Engineer: The target is a Pol polyprotein sequence from Plakobranchus ocellatus, possibly a single domain: MSSNPVLILPDLNKQFVVRSDASSKAIGAVLLQEKDGILRPISYVSRKLLDREQNYPICEKECLGVVFAVHKFARYLMMRKFLLQVDSKVLTVMKINKSLNPRLLRWSLALQGFAYDVEHIPGPQNRISDILSRF

The starting design is a 74-residue minibinder: SLIAEFRRARRVLERFARDWERDPKGSLEEALAEVLRRELGIEVVEVDPDADVEDVVRLLIRRLESIYVRQELQ

The predicted pose of the binder on its target:
Amino acid sequence: MSSNPVLILPDLNKQFVVRSDASSKAIGAVLLQEKDGILRPISYVSRKLLDREQNYPICEKECLGVVFAVHKFARYLMMRKFLLQVDSKVLTVMKINKSLNPRLLRWSLALQGFAYDVEHIPGPQNRISDILSRF
Amino acid sequence: SLIAEFRRARRVLERFARDWERDPKGSLEEALAEVLRRELGIEVVEVDPDADVEDVVRLLIRRLESIYVRQELQ
């Protein structure tokens, strides 16, 4: 059946979902919405980390990635509640360390203008790509 | 299947990264936006023009894997 993917246009009446990720040198995020029972990516954003950001601990890079994603997708996320899907304890790290870490405090303040629920998506598990590469 | 969709997406993105590293022409953002829209139906909001294409593609592949494969296995 169909040889080309169907372009999924944003539906402003459906919940948006945001997932972000970080590497040693870059941060990126995907905006998603459910279509016919399947959560599908509709938009992507990425940027290179600054030299000083590349020296951040991985947990802080992940927090930066969340802040980056929310602001870059702001035109979809402003004035409506969205679902933020995060690996592990990203937002817990921001909350626990913000009184002792000015960077985490600034990032938590940057999120205050948005309304969201948080869902933990397990990160470290046996990914299907590892399984498929062995067959 | 969603696993098949992911495999195709990964091939598209890996090929794009190789072609870009060999012969970068124009803006990474515009080139990636065209491939993502044409092949995967994904809009690109922004990509740093100075980004290492390998890092950008690796992150995107990881995210698509999580989205497609996880849903298939549930």
């Amino acid at each position: 059946m169909s040889s080309n993917p169907v372009l999924i246009l944003p539906d402003l009446n459906k919940q948006f979902v945001v997932r972000s990720d970080a590497s040693s040198k870059a941060i990126g995020a995907v905006l998603l919405q459910e279509k016919d029972g399947i959560l599908r990516p509709i938009s992507y954003v990425s940027r290179k980390l600054l030299d000083r950001e590349q020296n951040y601990p991985i947990c802080e890079k992940e927090c930066l990635g969340v802040v980056f994603a929310v602001h870059k997708f702001a035109r979809y996320l402003m004035m409506r509640k969205f679902l933020l899907q995060v690996d592990s304890k990203v937002l817990t790290v921001m909350k626990i360390n913000k009184s002792l870490n000015p960077r985490l405090l600034r990032w938590s303040l940057a999120l205050q203008g948005f309304a969201y629920d948080v869902e933990h998506i397990p990160g470290p598990q046996n990914r299907i790509s590892d399984i498929l590469s062995r067959f | 299947s969603l696993i098949a969709e992911f495999r195709r997406a990964r091939r598209v993105l890996e090929r794009f990264a190789r072609d870009w590293e060999r012969d970068p022409k124009g803006s990474l953002e515009e080139a990636l936006a065209e491939v993502l829209r044409r092949e995967l139906g994904i809009e690109v909001v922004e990509v740093d023009p100075d980004a290492d294409v390998e890092d950008v593609v690796r992150l995107l592949i990881r995210r698509l894997e999580s989205i497609y494969v996880r849903q298939e296995l549930q």

Where does it sit?

Analyst: The structures and outcomes here are all computed, not measured. The binder's third helix lies across a target sheet bearing Arg19, Asp21, Val30, Pro41 and Tyr44. A binder loop pairs with the strand running through target Ile42 to Ser46, and the first helix reaches target Ile38 and Arg40.

Engineer: Is the interaction likely to be reinforced by Leu59→Val, in the binder's third helix?

Analyst: Yes, it is predicted to be greatly reinforced. Leucine only grazes target Asp21, Ser23, Ala26 and Tyr44, valine makes no steady contact, and binder Ser66 loses its hydrogen bond to target Arg19. A smaller side chain may let the helix settle better, but the contacts don't explain the gain. Val59 joins the running best.

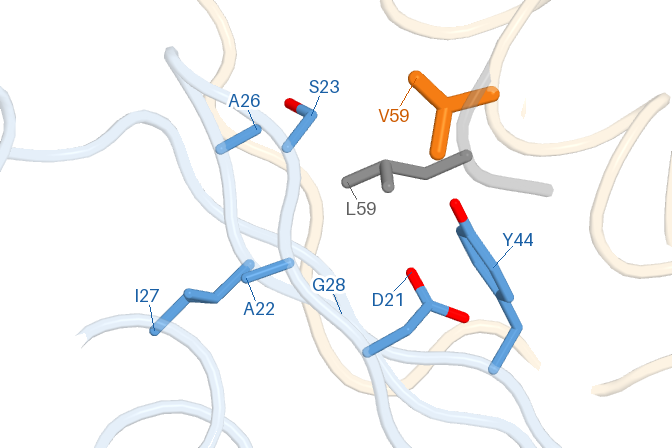
Leu59→Val near target Asp21, Gly28 and Tyr44, with the old side chain gray, the new one orange and target residues blue. Here and below, any dashes link polar atoms that lie close in one sampled model; the text follows the consensus of the predictions, so the two can differ.

Engineer: What happens to binding with Arg63→Ile, one turn along?

Analyst: It probably improves. Arginine forms a salt bridge with target Asp21, hydrogen-bonds to Tyr44 and rests on Gly28 and Val30. Isoleucine gives up the polar bonds and packs against target Ser20, Asp21, Ala29 and Val30, suggesting that this patch prefers a compact nonpolar group. The loop's contacts also shift, with binder Asp48 gaining bonds to the target backbone. Ile63 is carried forward alongside Val59.

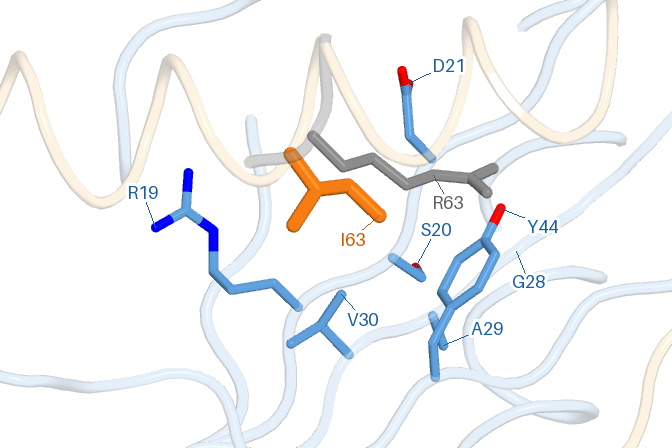
Arg63→Ile with target Ser20, Asp21, Ala29 and Val30.

Engineer: Does Tyr68→Asp, in the same helix, strengthen the hold?

Analyst: No, predicted binding gets much weaker. The tyrosine ring lies against target Pro41, while aspartate finds no lasting partner, and binder Leu2 loses its contact with target Ile38. A short, charged group is presumably a poor cover for proline's nonpolar ring. Tyr68 stays.

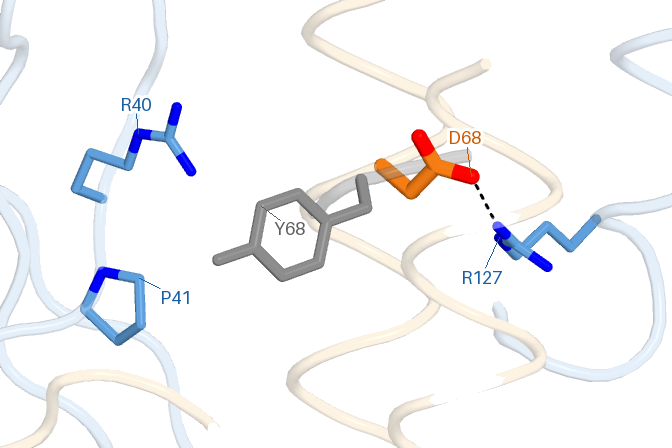
Tyr68→Asp beside target Arg40 and Pro41.

Engineer: Rate Arg62→Gln, also in the third helix: helps, hurts or neutral?

Analyst: Neutral, by prediction. The salt bridge to target Asp21 becomes a hydrogen bond to the same residue, so a positive charge seems dispensable here. The running best keeps arginine.

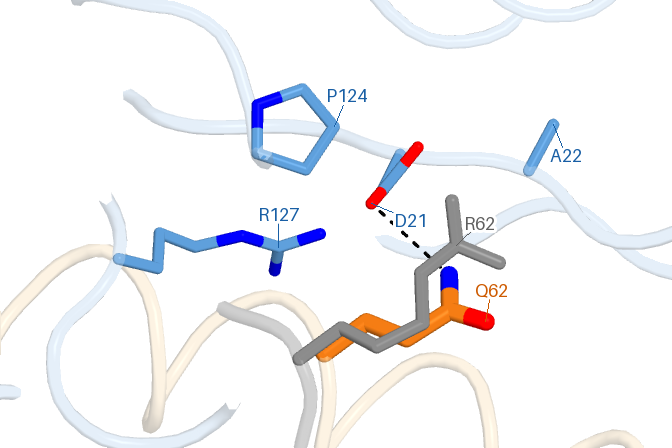
Arg62→Gln near target Asp21 and Ala22.

Engineer: Tell me plainly whether Leu73→Phe, near the binder's tail, helps or harms.

Analyst: Neither, in the model. Leucine has no steady target contact, whereas phenylalanine reaches target Ile131. Meanwhile, binder Ala51 gains contact with target Lys48, and binder Leu60 loses its backbone hydrogen bond to target Tyr44. The shifts bring no net benefit, and the change is dropped.

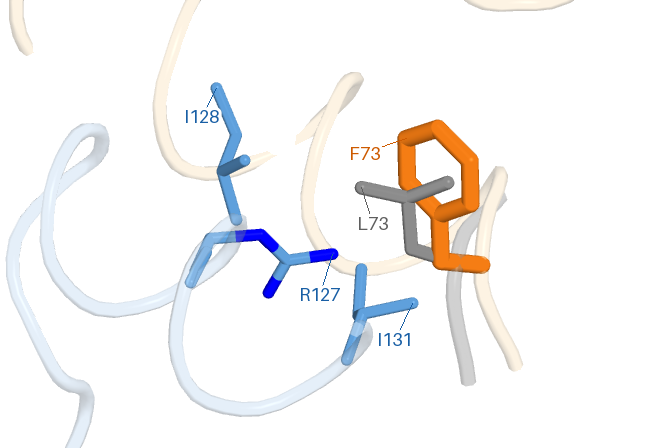
Leu73→Phe near target Ile128 and Ile131.

Engineer: True or false: relative to the running best, Glu46→Ser in the binder's loop would favor binding.

Analyst: False; binding is expected to be unaffected. Glutamate packs against target Lys72 and forms a salt bridge with it. Serine loses both but retains the backbone hydrogen bond to target Ser46, so the main chain may matter more here than the side chain. Glu46 remains.

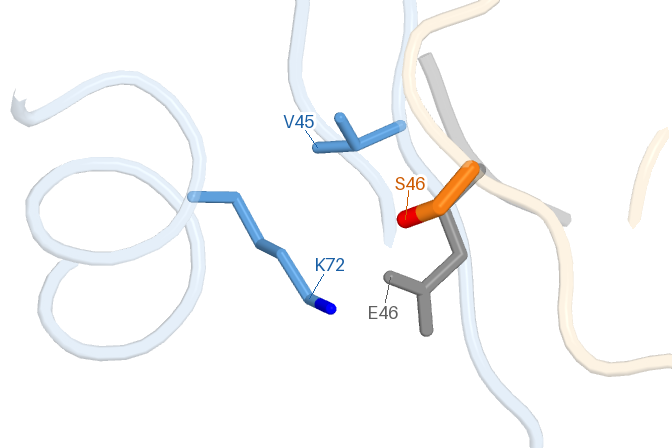
Glu46→Ser with target Val45 and Lys72.

Engineer: Is Leu60→Arg, in the third helix, likely to reinforce the interaction?

Analyst: No, it is likely to undermine it severely. Leucine packs against target Tyr44, with a backbone hydrogen bond to it as well. With arginine, the binder has no reliably predicted placement, so there are no new contacts to read. A long, charged side chain plausibly fits badly against that ring. The change is rejected.

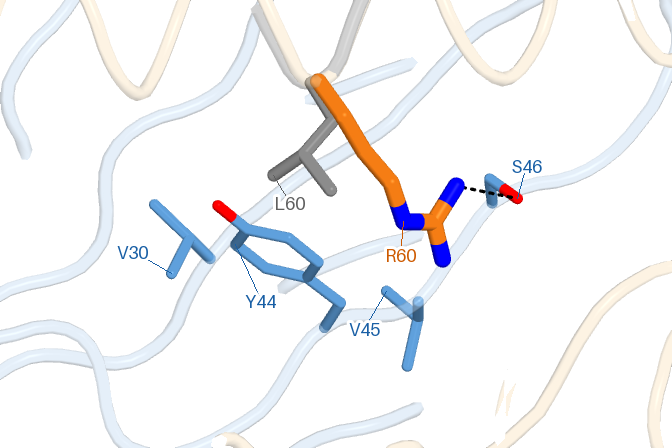
Leu60→Arg near target Val30 and Tyr44.

Engineer: How does binding respond to Val47→Pro, in the loop?

Analyst: It probably deteriorates. Valine merely brushes target Ser46, and proline has no steady contact. However, the flanking binder residues, Glu46 and Asp48, both lose their backbone hydrogen bonds to target Ser46. Proline's constrained backbone may distort the strand pairing, and new packing elsewhere doesn't compensate. Val47 stays.

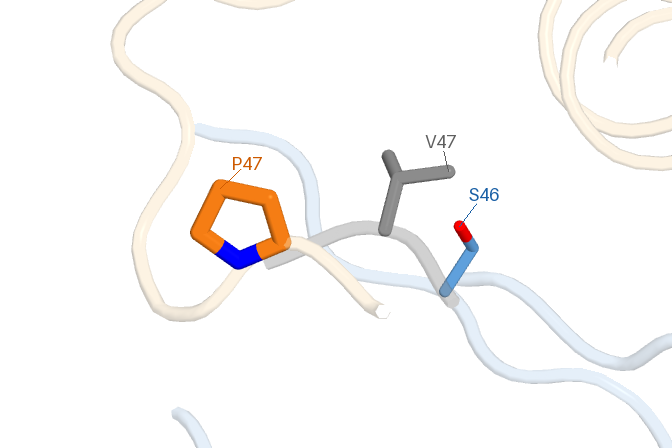
Val47→Pro beside target Ser46.

Engineer: Does Asp55→Tyr, early in the third helix, tighten the grip?

Analyst: No, modelled binding stays roughly where it was. Aspartate skims target Ser23, Lys25 and Ala26, while tyrosine leans on Lys25. That contact, perhaps too exposed to add much, leaves the running best unchanged.

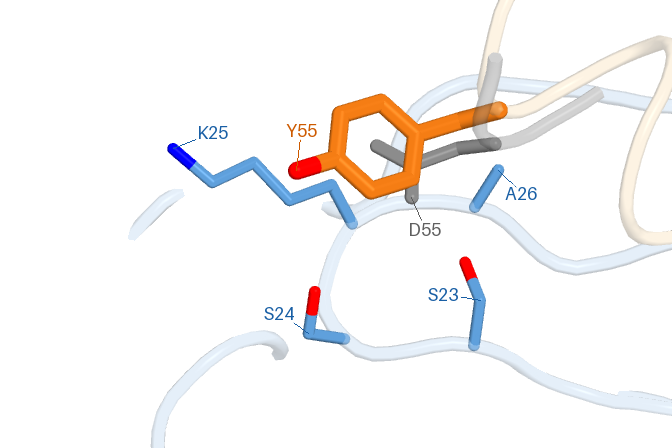
Asp55→Tyr near target Ser23, Lys25 and Ala26.

Engineer: How would you rate Arg62→His?

Analyst: As neutral in the prediction. Histidine hardly reaches target Asp21, where arginine makes a salt bridge. Together with the glutamine step, this suggests that the bridge contributes little overall. Histidine isn't adopted.

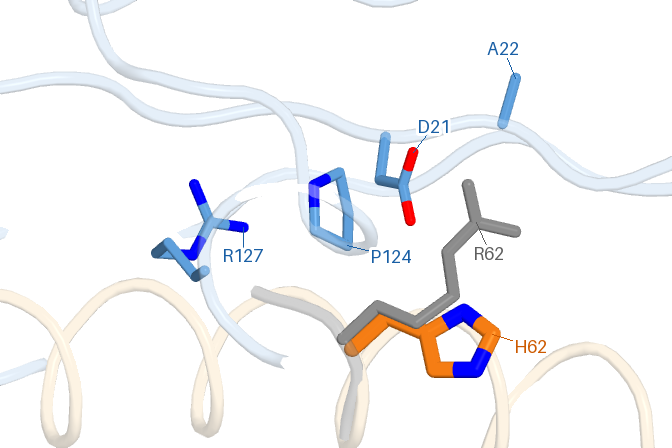
Arg62→His near target Asp21 and Ala22.

Engineer: Plainly, does Arg70→Tyr, late in the third helix, help or harm?

Analyst: Neither, as computed. Arginine packs on target Ile121 and pairs with Glu119, but also sits near the like charge of target Arg19. Tyrosine lies against Ile121 and Pro122. Losing an attraction and a repulsion together may roughly cancel out. Arg70 is retained.

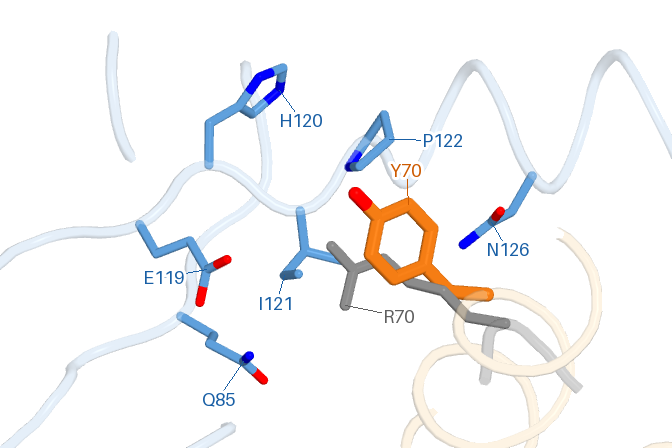
Arg70→Tyr with target Glu119, Ile121 and Pro122.

Engineer: True or false: Leu60→Met would favor binding.

Analyst: False; it is predicted to disfavor binding. Methionine still packs on target Tyr44, but the backbone hydrogen bond goes, while binder Asp55 gains contact with target Lys25. Since arginine also fares badly, leucine's branched shape may matter as well as its nonpolar character. Leu60 stays.

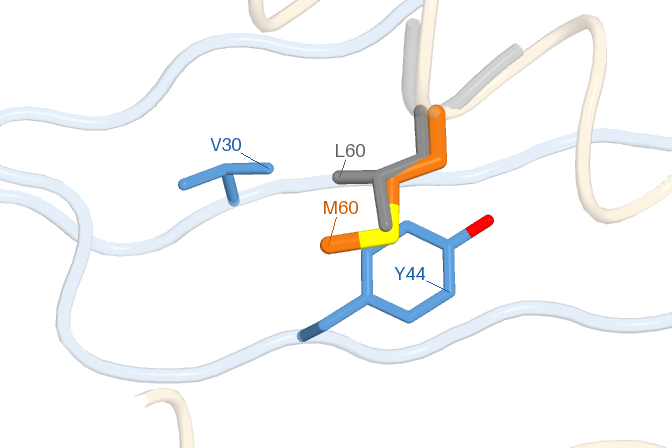
Leu60→Met with target Val30 and Tyr44.

Engineer: Would Leu2→Arg, in the first helix, be likely to reinforce the interaction?

Analyst: No, it would likely undermine it. Leucine packs against target Ile38. Arginine instead hydrogen-bonds to the backbone of target Leu39 and brings positive charge close to Arg40. Binder Gln71 loses its own bond to that backbone, and binder Arg70 its salt bridge. Lost nonpolar packing and charge repulsion could both contribute. Leucine is kept.

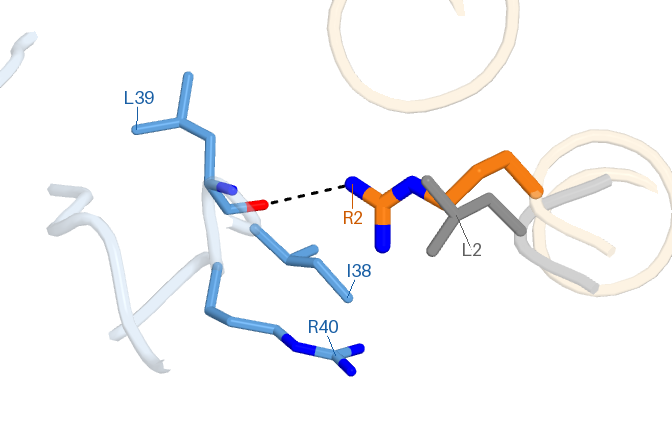
Leu2→Arg near target Ile38, Leu39 and Arg40.

Engineer: What happens when the binder carries Leu60→Tyr?

Analyst: Binding probably worsens. Tyrosine touches target Val30 as well as Tyr44, yet lacks leucine's backbone hydrogen bond. That bond also disappears in the neutral Leu73→Phe step, so it may not be the whole story. Arginine, methionine and tyrosine all reach farther than leucine, which suggests limited room. The running best is unchanged.

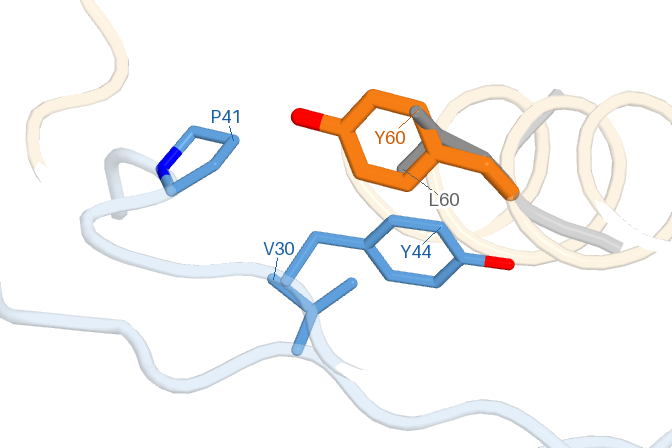
Leu60→Tyr with target Val30, Pro41 and Tyr44.

Engineer: Does Leu36→Lys, in the second helix, strengthen the hold?

Analyst: No, computed binding gets far weaker. Both side chains pack on target Tyr44, though with lysine, binder Leu60 loses its backbone bond to that residue. The contacts alone hardly explain so large a drop. A charge may disrupt the nonpolar cluster around the ring, or the packing of the binder's own helices. Leu36 remains.

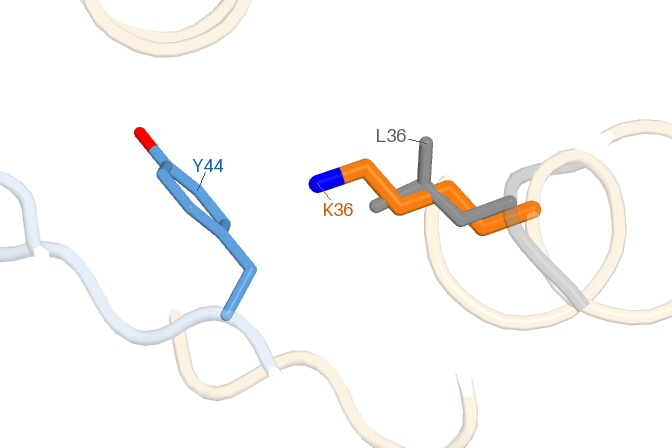
Leu36→Lys beside target Tyr44.

Engineer: Helps, hurts or neutral: Leu73→Tyr?

Analyst: Predicted neutral. Neither residue holds a steady contact with the target. As with phenylalanine, an aromatic ring at this end of the helix seems to offer nothing, and leucine stays.

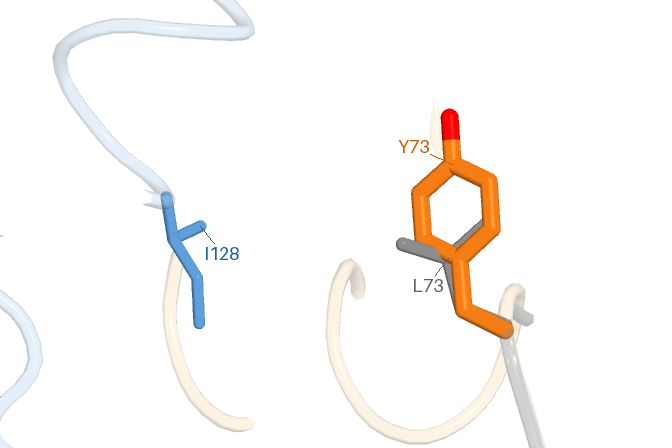
Leu73→Tyr near target Ile128.

Engineer: Tell me whether Gln71→Leu, in the third helix, helps or harms.

Analyst: It harms predicted binding. Glutamine packs against target Leu39 and hydrogen-bonds to its backbone. Leucine's side chain cannot make that bond and only brushes the residue, and binder Leu60 loses its backbone bond too. An exposed stretch of target backbone apparently wants a polar partner. Gln71 is kept.

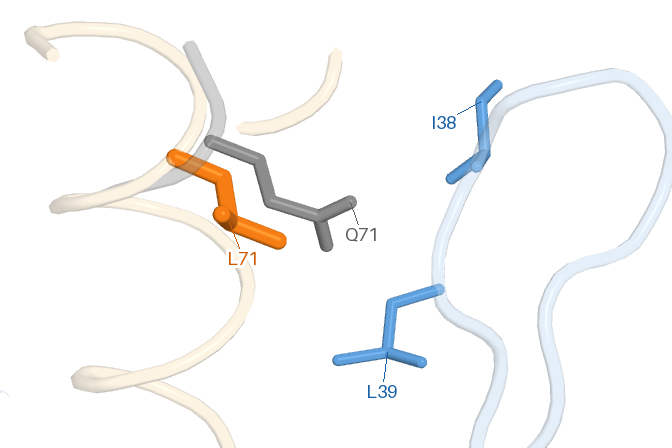
Gln71→Leu with target Ile38 and Leu39.

Engineer: True or false: Arg7→Glu, in the first helix, would favor binding.

Analyst: False; binding is expected to stay level. Arginine only grazes target Leu132 and Phe135, and glutamate makes no steady contact. The position seems too peripheral for a charge reversal to matter, and the change isn't carried forward.

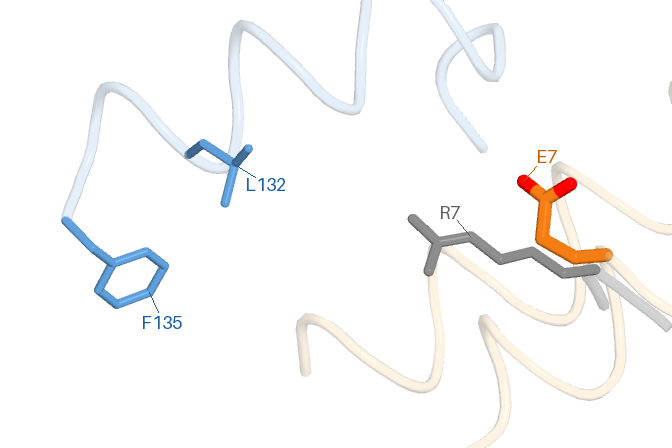
Arg7→Glu near target Leu132 and Phe135.

Engineer: Which design comes out best overall?

Analyst: The one carrying Leu59→Val and Arg63→Ile, which is predicted to bind far better than the start, with a confidently modelled interface: SLIAEFRRARRVLERFARDWERDPKGSLEEALAEVLRRELGIEVVEVDPDADVEDVVRVLIRILESIYVRQELQ

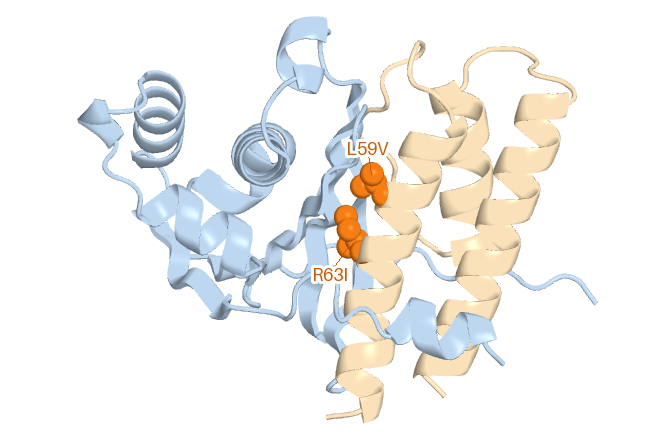
The whole final complex, with the target pale blue, the binder pale orange and side chains that differ from the start as orange spheres.

Engineer: So what does this target want from a binder?

Analyst: The predictions favor compact nonpolar side chains against its sheet. In the final model, binder Val59 packs on target Asp21 and Gly28, and binder Ile63 covers the patch around Ala29 and Val30. Target Tyr44 is best served by leucines at binder positions 36 and 60. Around that center, the predictions favor binder Tyr68 on target Pro41, binder Leu2 on target Ile38, and a polar Gln71 bonded to the backbone of target Leu39. The loop should remain free to pair with the strand at target Ser46.

They disfavor the charged replacements tried at binder positions 2, 36, 60 and 68, longer side chains at 60, proline at 47 and leucine at 71. Binder positions 7, 46, 55, 62, 70 and 73 tolerate the changes tried, and neither the salt bridges nor the added aromatic contacts among them make much difference to predicted binding.